The target was a DksA C4-type domain-containing protein from Chloroflexota: MAIDRLPRAEARVTEGQREAIEEAMRIIVEEDRERGVDPFATFGCRRCGKQRQLIGSVDYEGIRLCNSCATRFEMARMTGKARSAAAFVGQTTNAH

The starting binder was a nanobody, numbered here sequentially along its chain: QVQLQESGGGLVQAGGSLRLSCAASGSTFNIKVMGWYRQAPGKEREFVATITRRGRTRYADSVKGRFTISRDNAKNTVYLQMNSLKPEDTAVYYCAVFRYDDDDGPTLNVYWGQGTQVTVSS

Here is the predicted structure of the unmutated complex.
Amino acid sequence: MAIDRLPRAEARVTEGQREAIEEAMRIIVEEDRERGVDPFATFGCRRCGKQRQLIGSVDYEGIRLCNSCATRFEMARMTGKARSAAAFVGQTTNAH
Amino acid sequence: QVQLQESGGGLVQAGGSLRLSCAASGSTFNIKVMGWYRQAPGKEREFVATITRRGRTRYADSVKGRFTISRDNAKNTVYLQMNSLKPEDTAVYYCAVFRYDDDDGPTLNVYWGQGTQVTVSS
Repeated sequence: MAIDRLPRAEARVTEGQREAIEEAMRIIVEEDRERGVDPFATFGCRRCGKQRQLIGSVDYEGIRLCNSCATRFEMARMTGKARSAAAFVGQTTNAH
Repeated sequence: QVQLQESGGGLVQAGGSLRLSCAASGSTFNIKVMGWYRQAPGKEREFVATITRRGRTRYADSVKGRFTISRDNAKNTVYLQMNSLKPEDTAVYYCAVFRYDDDDGPTLNVYWGQGTQVTVSS
């Protein structure tokens, strides 16, 4: 099995992998700055309500979720527990 | 988990063309950048091209004007159109996908395909 060609845990980061990630970060930042987006900006997540970094966030038809909440929404959608981001945001997290 | 399926490699004569494809499946919702790297025997893996979700591209100088990267966001698929191929383009071509994974402090990570051989004969 060619271990270097498989998806792997982050505990194994080579110099070449670091270089590839840095190149990808450069194009993301350049694109954001051309669009007038501050790559270090924060926003209020519509699900958790916390101020979060814009990086990694996902916009679902006007509902922006931080990376953590977007991950949870995608799992909920895959398991049938939420049909949309709007429905997901409307779910009670700890009201009772 | 992201799973990558490459296709389109093969043997071609110098001056010819090939089109590589790489489809991503699994946890694809946060893929920000897709791209291609290549590795010739005895050399390190080298950058070929990247493309963002919005279509911004970057190319290695050695392939500019000959190679074109594109993507279909609905299919989570990236393509590499390779024209005017030269023997020095011979390599294993790897699909690369860059996605944010971490919970509260997102870290960009890279996922690699298994590679597809491109051989350009004179």

The site on the target included a helix with a hydrophobic face (A20, I21, A24, M25, I27, I28) and an acidic edge (E23, E30, E31, E34). It also took in a basic strand (K50 to Q53), a loop (I55, G56) and a more polar helical stretch (N67, S68, T71, R72). All structures and binding outcomes here were computed, not measured. Each variant was built on the best design so far, called the template.

Carrying Y100D in CDR3, the binder was predicted to attach less firmly. The tyrosine had rested against target I55 and G56, whereas the short, charged aspartate only grazed target N67. The loop probably needed a larger, less polar partner, and Y100 stayed.

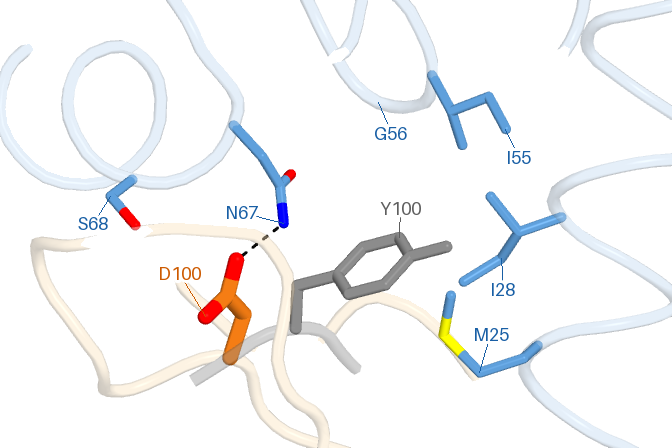
Y100D near target I55, G56 and N67, with the old side chain gray, the new one orange and target residues blue. The close-ups each come from a single predicted structure, whose polar contacts are dashed; some don't hold up in repeat predictions, and the text doesn't count them.

After R54W in CDR2, predicted affinity held. Tryptophan lay against target E31 and R35 as arginine had, without placing a positive charge beside R35. Any relief may have been offset by the loss of binder D104's salt bridge to target R52. The mutation was not kept.

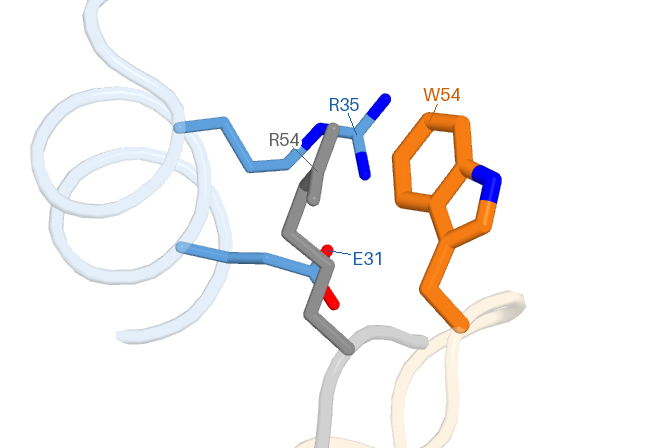
R54W beside target E31 and R35.

With R54D and R58V in CDR2, modelled binding was far weaker than for the template, which was retained. The variant could not be placed reliably, so its contacts were unknown. Valine could not reproduce R58's salt bridge to target E23, but neither mutation could be blamed alone.

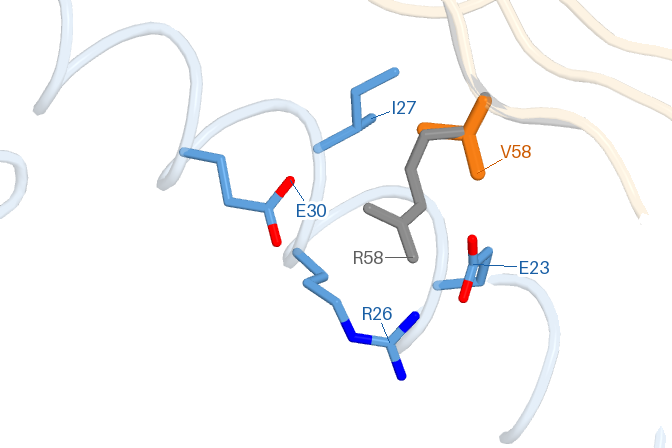
R58V overlaid on the earlier pose, with target E23, R26, I27 and E30.

Applied together, F29T and K32I in CDR1 were predicted to benefit binding. F29 had covered target A70, T71 and E74, while threonine merely brushed T71. Isoleucine settled against target I28, which lysine had hardly reached, a plausible hydrophobic match. The binder also shifted, and its Y100 gained a hydrogen bond to target Q53. The pair entered the template with their separate effects unresolved.

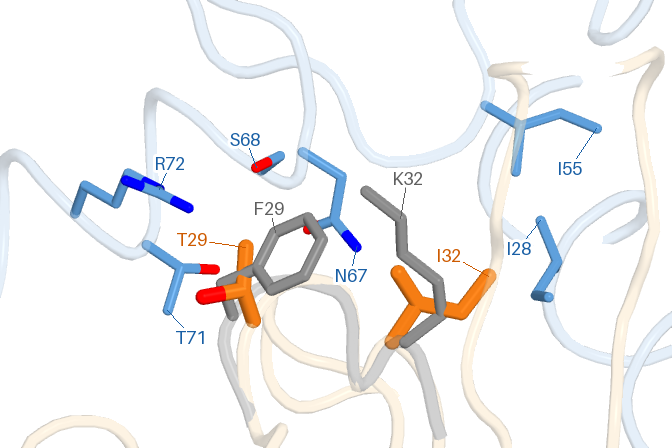
F29T and K32I near target I28 and T71, with the old binder overlaid on the new pose.

Against this template, the N30G variant in CDR1 tied on predicted affinity. Asparagine's glancing contacts with target N67, S68 and T71 gave way to a backbone hydrogen bond to N67, apparently an even trade. The template kept N30.

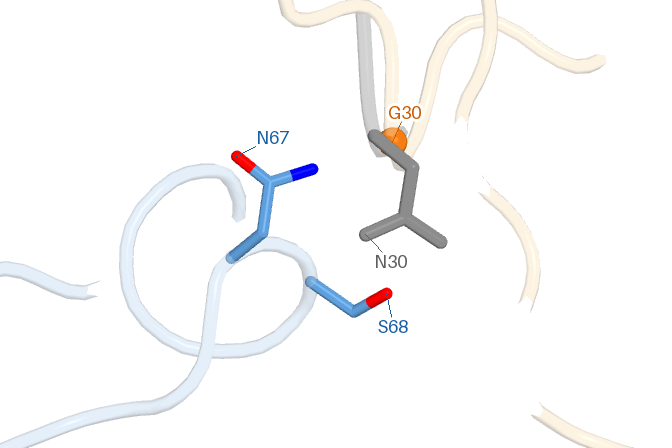
N30G beside target N67 and S68.

Carrying D103G in CDR3, the binder was expected to hold the target less firmly. Aspartate had formed a salt bridge with target R52, whereas glycine found no lasting partner. The pose moved and binder Y100 lost its hydrogen bond to target Q53, suggesting that the charge pair had anchored the loop. D103 stayed.

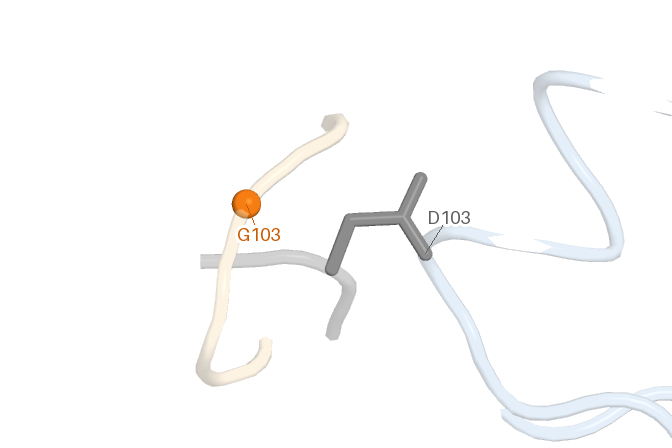
D103G, with the old binder overlaid on the new pose.

As a result of T50S, T52S and T57L in CDR2 and D102Y in CDR3, predicted affinity fell sharply, and the variant was dropped. No dependable pose emerged to explain why. One candidate was position 52, where threonine had touched target I27 and hydrogen-bonded to E31; serine kept the hydroxyl but lacked the methyl group.

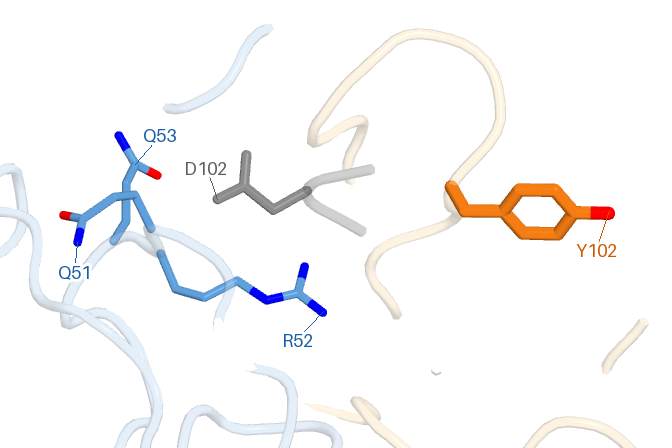
D102Y overlaid on the earlier pose, with target Q51, R52 and Q53.

With N30G, T57A, D102Q and T107E spread across the three CDRs, computed binding was stronger than for the template. Q102 kept aspartate's contact with target R52 and added a hydrogen bond to the backbone of Q53, as suited a longer side chain with an amide donor. The backbone of G30 bonded to target N67 and T71. Position 57 still only skimmed target I27, and position 107 lost its faint contacts with target P7 and R8. Since N30G alone had tied, the gain probably required at least one of its companions. All four were carried forward.

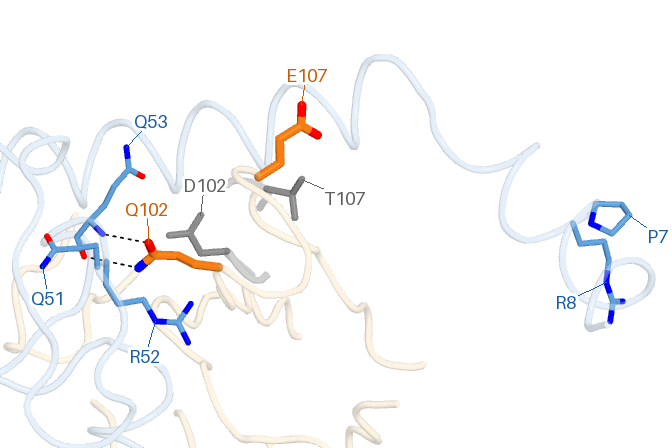
D102Q and T107E with target P7, R8, R52 and Q53.

Together, T29I in CDR1 and D101E, L108Y and V110I in CDR3 were predicted to be detrimental. Both isoleucines widened their contacts, and E101 added a salt bridge to target R72. However, L108 had nestled among target I21, A24, M25 and I28, while tyrosine met only I21 and L6. Leaving that hydrophobic patch may have outweighed the additions. The template was unchanged.

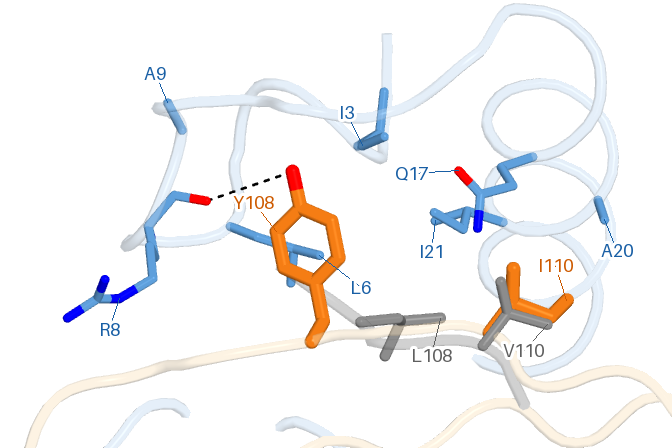
L108Y and V110I with target L6, Q17, A20 and I21.

The variant combining G30S in CDR1 with R53Y in CDR2 lost heavily on predicted affinity and was discarded. R53 had hydrogen-bonded to target N67 and the backbone of G56; tyrosine instead lay against target V58, A70 and E74. Serine bonded to target S68 in place of glycine's backbone bonds to N67 and T71. Together they appeared to dismantle the polar network around target N67.

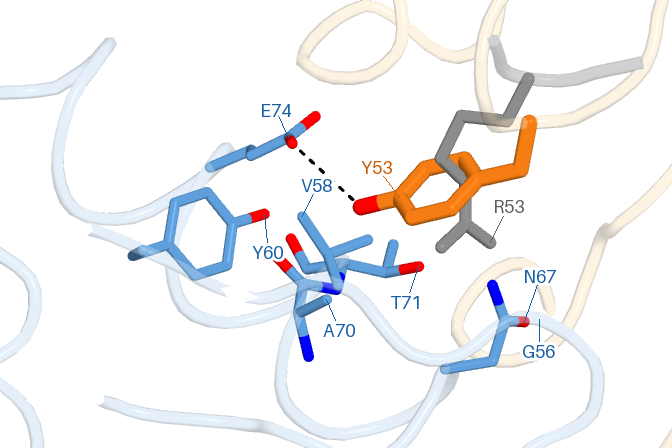
R53Y among target G56, V58, N67, A70 and E74.

Carrying G30N in CDR1 and F98I in CDR3, the binder was modelled as attaching less firmly. The phenyl ring had spanned target A20, I21 and A24, but isoleucine reached only A24. N30 kept the backbone bond to target N67 and lost the one to T71. Either loss could have mattered, and neither mutation was kept.

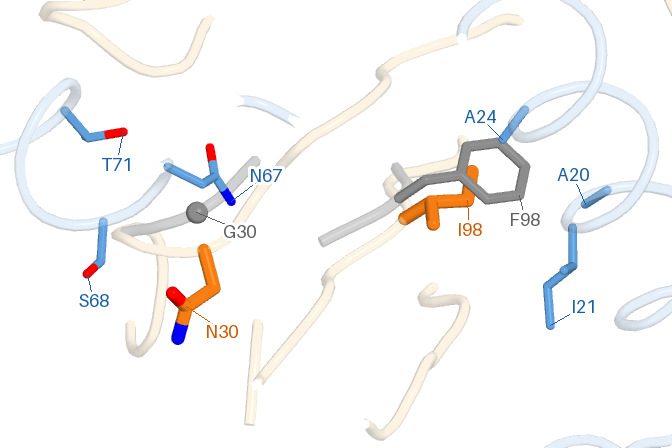
F98I and G30N with target A20, I21, A24, N67 and T71.

As a result of F98Y and L108F in CDR3, computed affinity decreased greatly, so the template stood. The contacts did not explain this: both residues kept their hydrophobic partners and added hydrogen bonds to the target backbone, Y98 at A20 and F108 at R8. Extra bulk or a partly buried hydroxyl might have carried a cost.

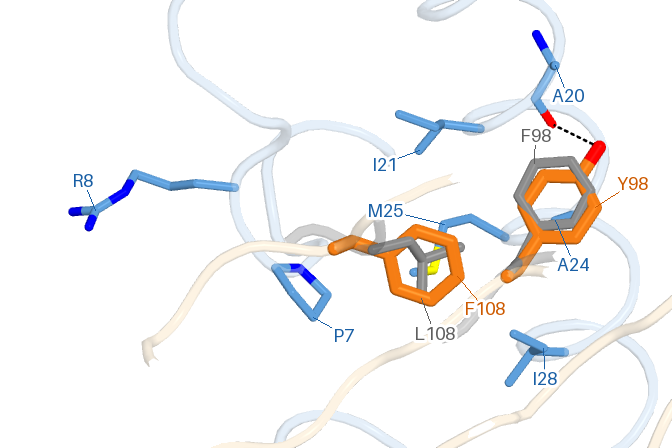
F98Y and L108F with target R8, A20, I21, A24, M25 and I28.

With P106F in CDR3, predicted binding was weaker than for the template. Proline had made no persistent contact, while phenylalanine reached target R5. Yet binder D101 lost its hydrogen bond to target S68, and binder L108 left target A24. Proline had perhaps helped by constraining the loop, and it was retained.

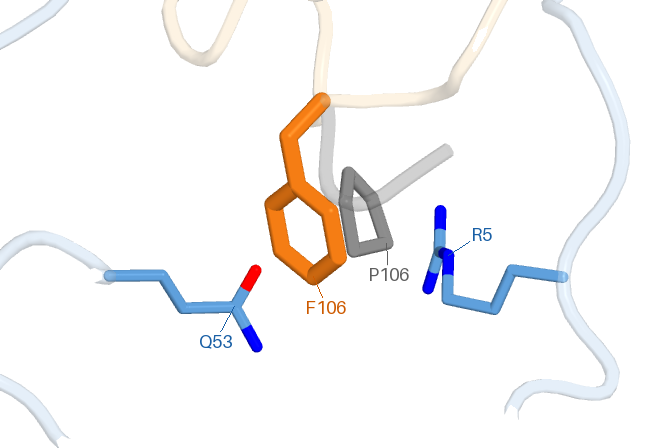
P106F near target R5 and Q53, with the old binder overlaid on the new pose.

Applied to CDR3, F98P was predicted to harm binding. Proline still met target A20, I21 and A24, but the binder moved, separating its T29 from target S68 and R72 and breaking its G30's bond to target N67. Proline's restricted backbone may have propagated the change across the interface. F98 stayed.

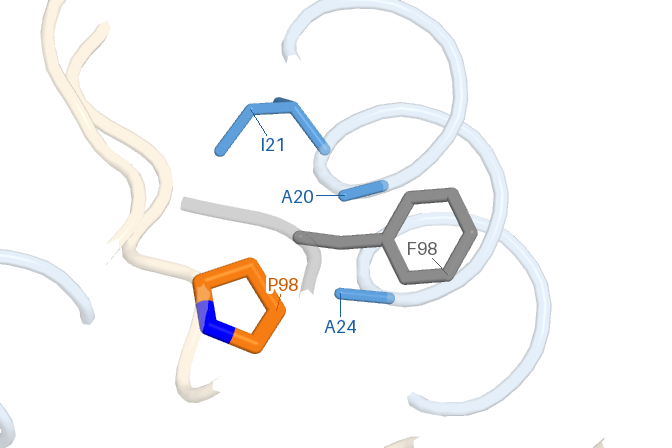
F98P beside target A20, I21 and A24.

Against the template, the V33A variant in CDR1 won on predicted affinity and was adopted. Valine had pressed against target A24, I27 and I28, while alanine scarcely reached I28. Binder T52 gained contact with target I28, and binder L108 withdrew from target A24 and I28. These contacts offered no clear reason for the gain, though a smaller side chain may have eased crowding.

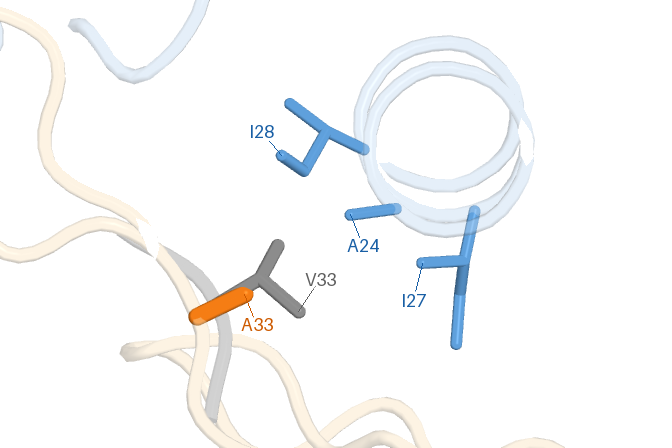
V33A beside target A24, I27 and I28.

Carrying R56E in CDR2, the binder was expected to attach less firmly. Arginine had leaned on target I27 and E31 and formed salt bridges with E30 and E34. Glutamate lost those bridges and brought a negative charge near target E31 and E34, making repulsion a likely contributor. R56 was kept.

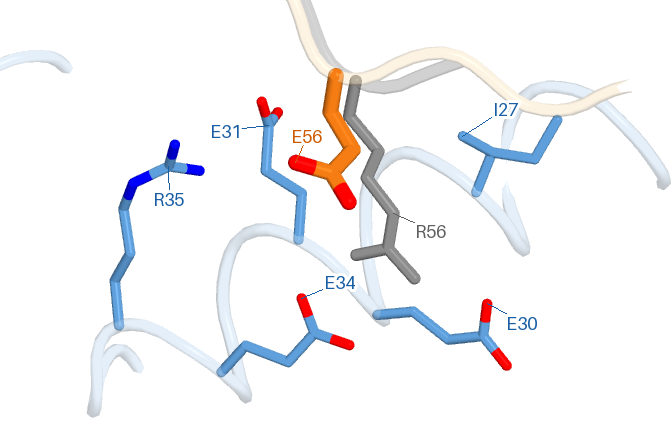
R56E with target I27, E30, E31 and E34.

The best design thus carried F29T, N30G, K32I, V33A, T57A, D102Q and T107E, and was predicted to bind far better than the starting nanobody, with a confidently modelled interface: QVQLQESGGGLVQAGGSLRLSCAASGSTTGIIAMGWYRQAPGKEREFVATITRRGRARYADSVKGRFTISRDNAKNTVYLQMNSLKPEDTAVYYCAVFRYDQDDGPELNVYWGQGTQVTVSS

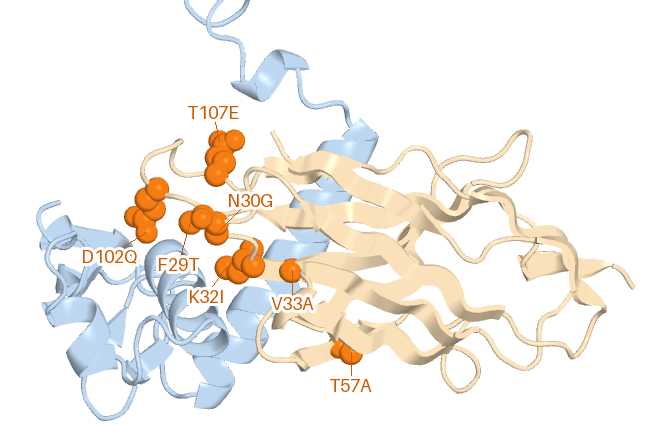
The final complex, with the target pale blue, the binder pale orange and the mutated side chains as orange spheres.

On the target's hydrophobic helix, the predictions favored nonpolar binder residues of fitting size: F98, L108, I32 and a small A33. Along its acidic edge they favored the binder's R56 and R58, with T52 supplying a hydrogen bond. The target's basic strand suited acidic D103 and the amide of Q102 on the binder, while the region around target G56 and N67 suited the binder's aromatic Y100, hydrogen-bonding R53 and G30 backbone. Several of these preferences rested only on combined mutations; single mutations supported A33, R56, F98, Y100, D103 and P106. The predictions argued against acidic residues at binder positions 56 and 100, enlarging 98 and 108 together, and changes likely to reshape CDR3, even when they added contacts.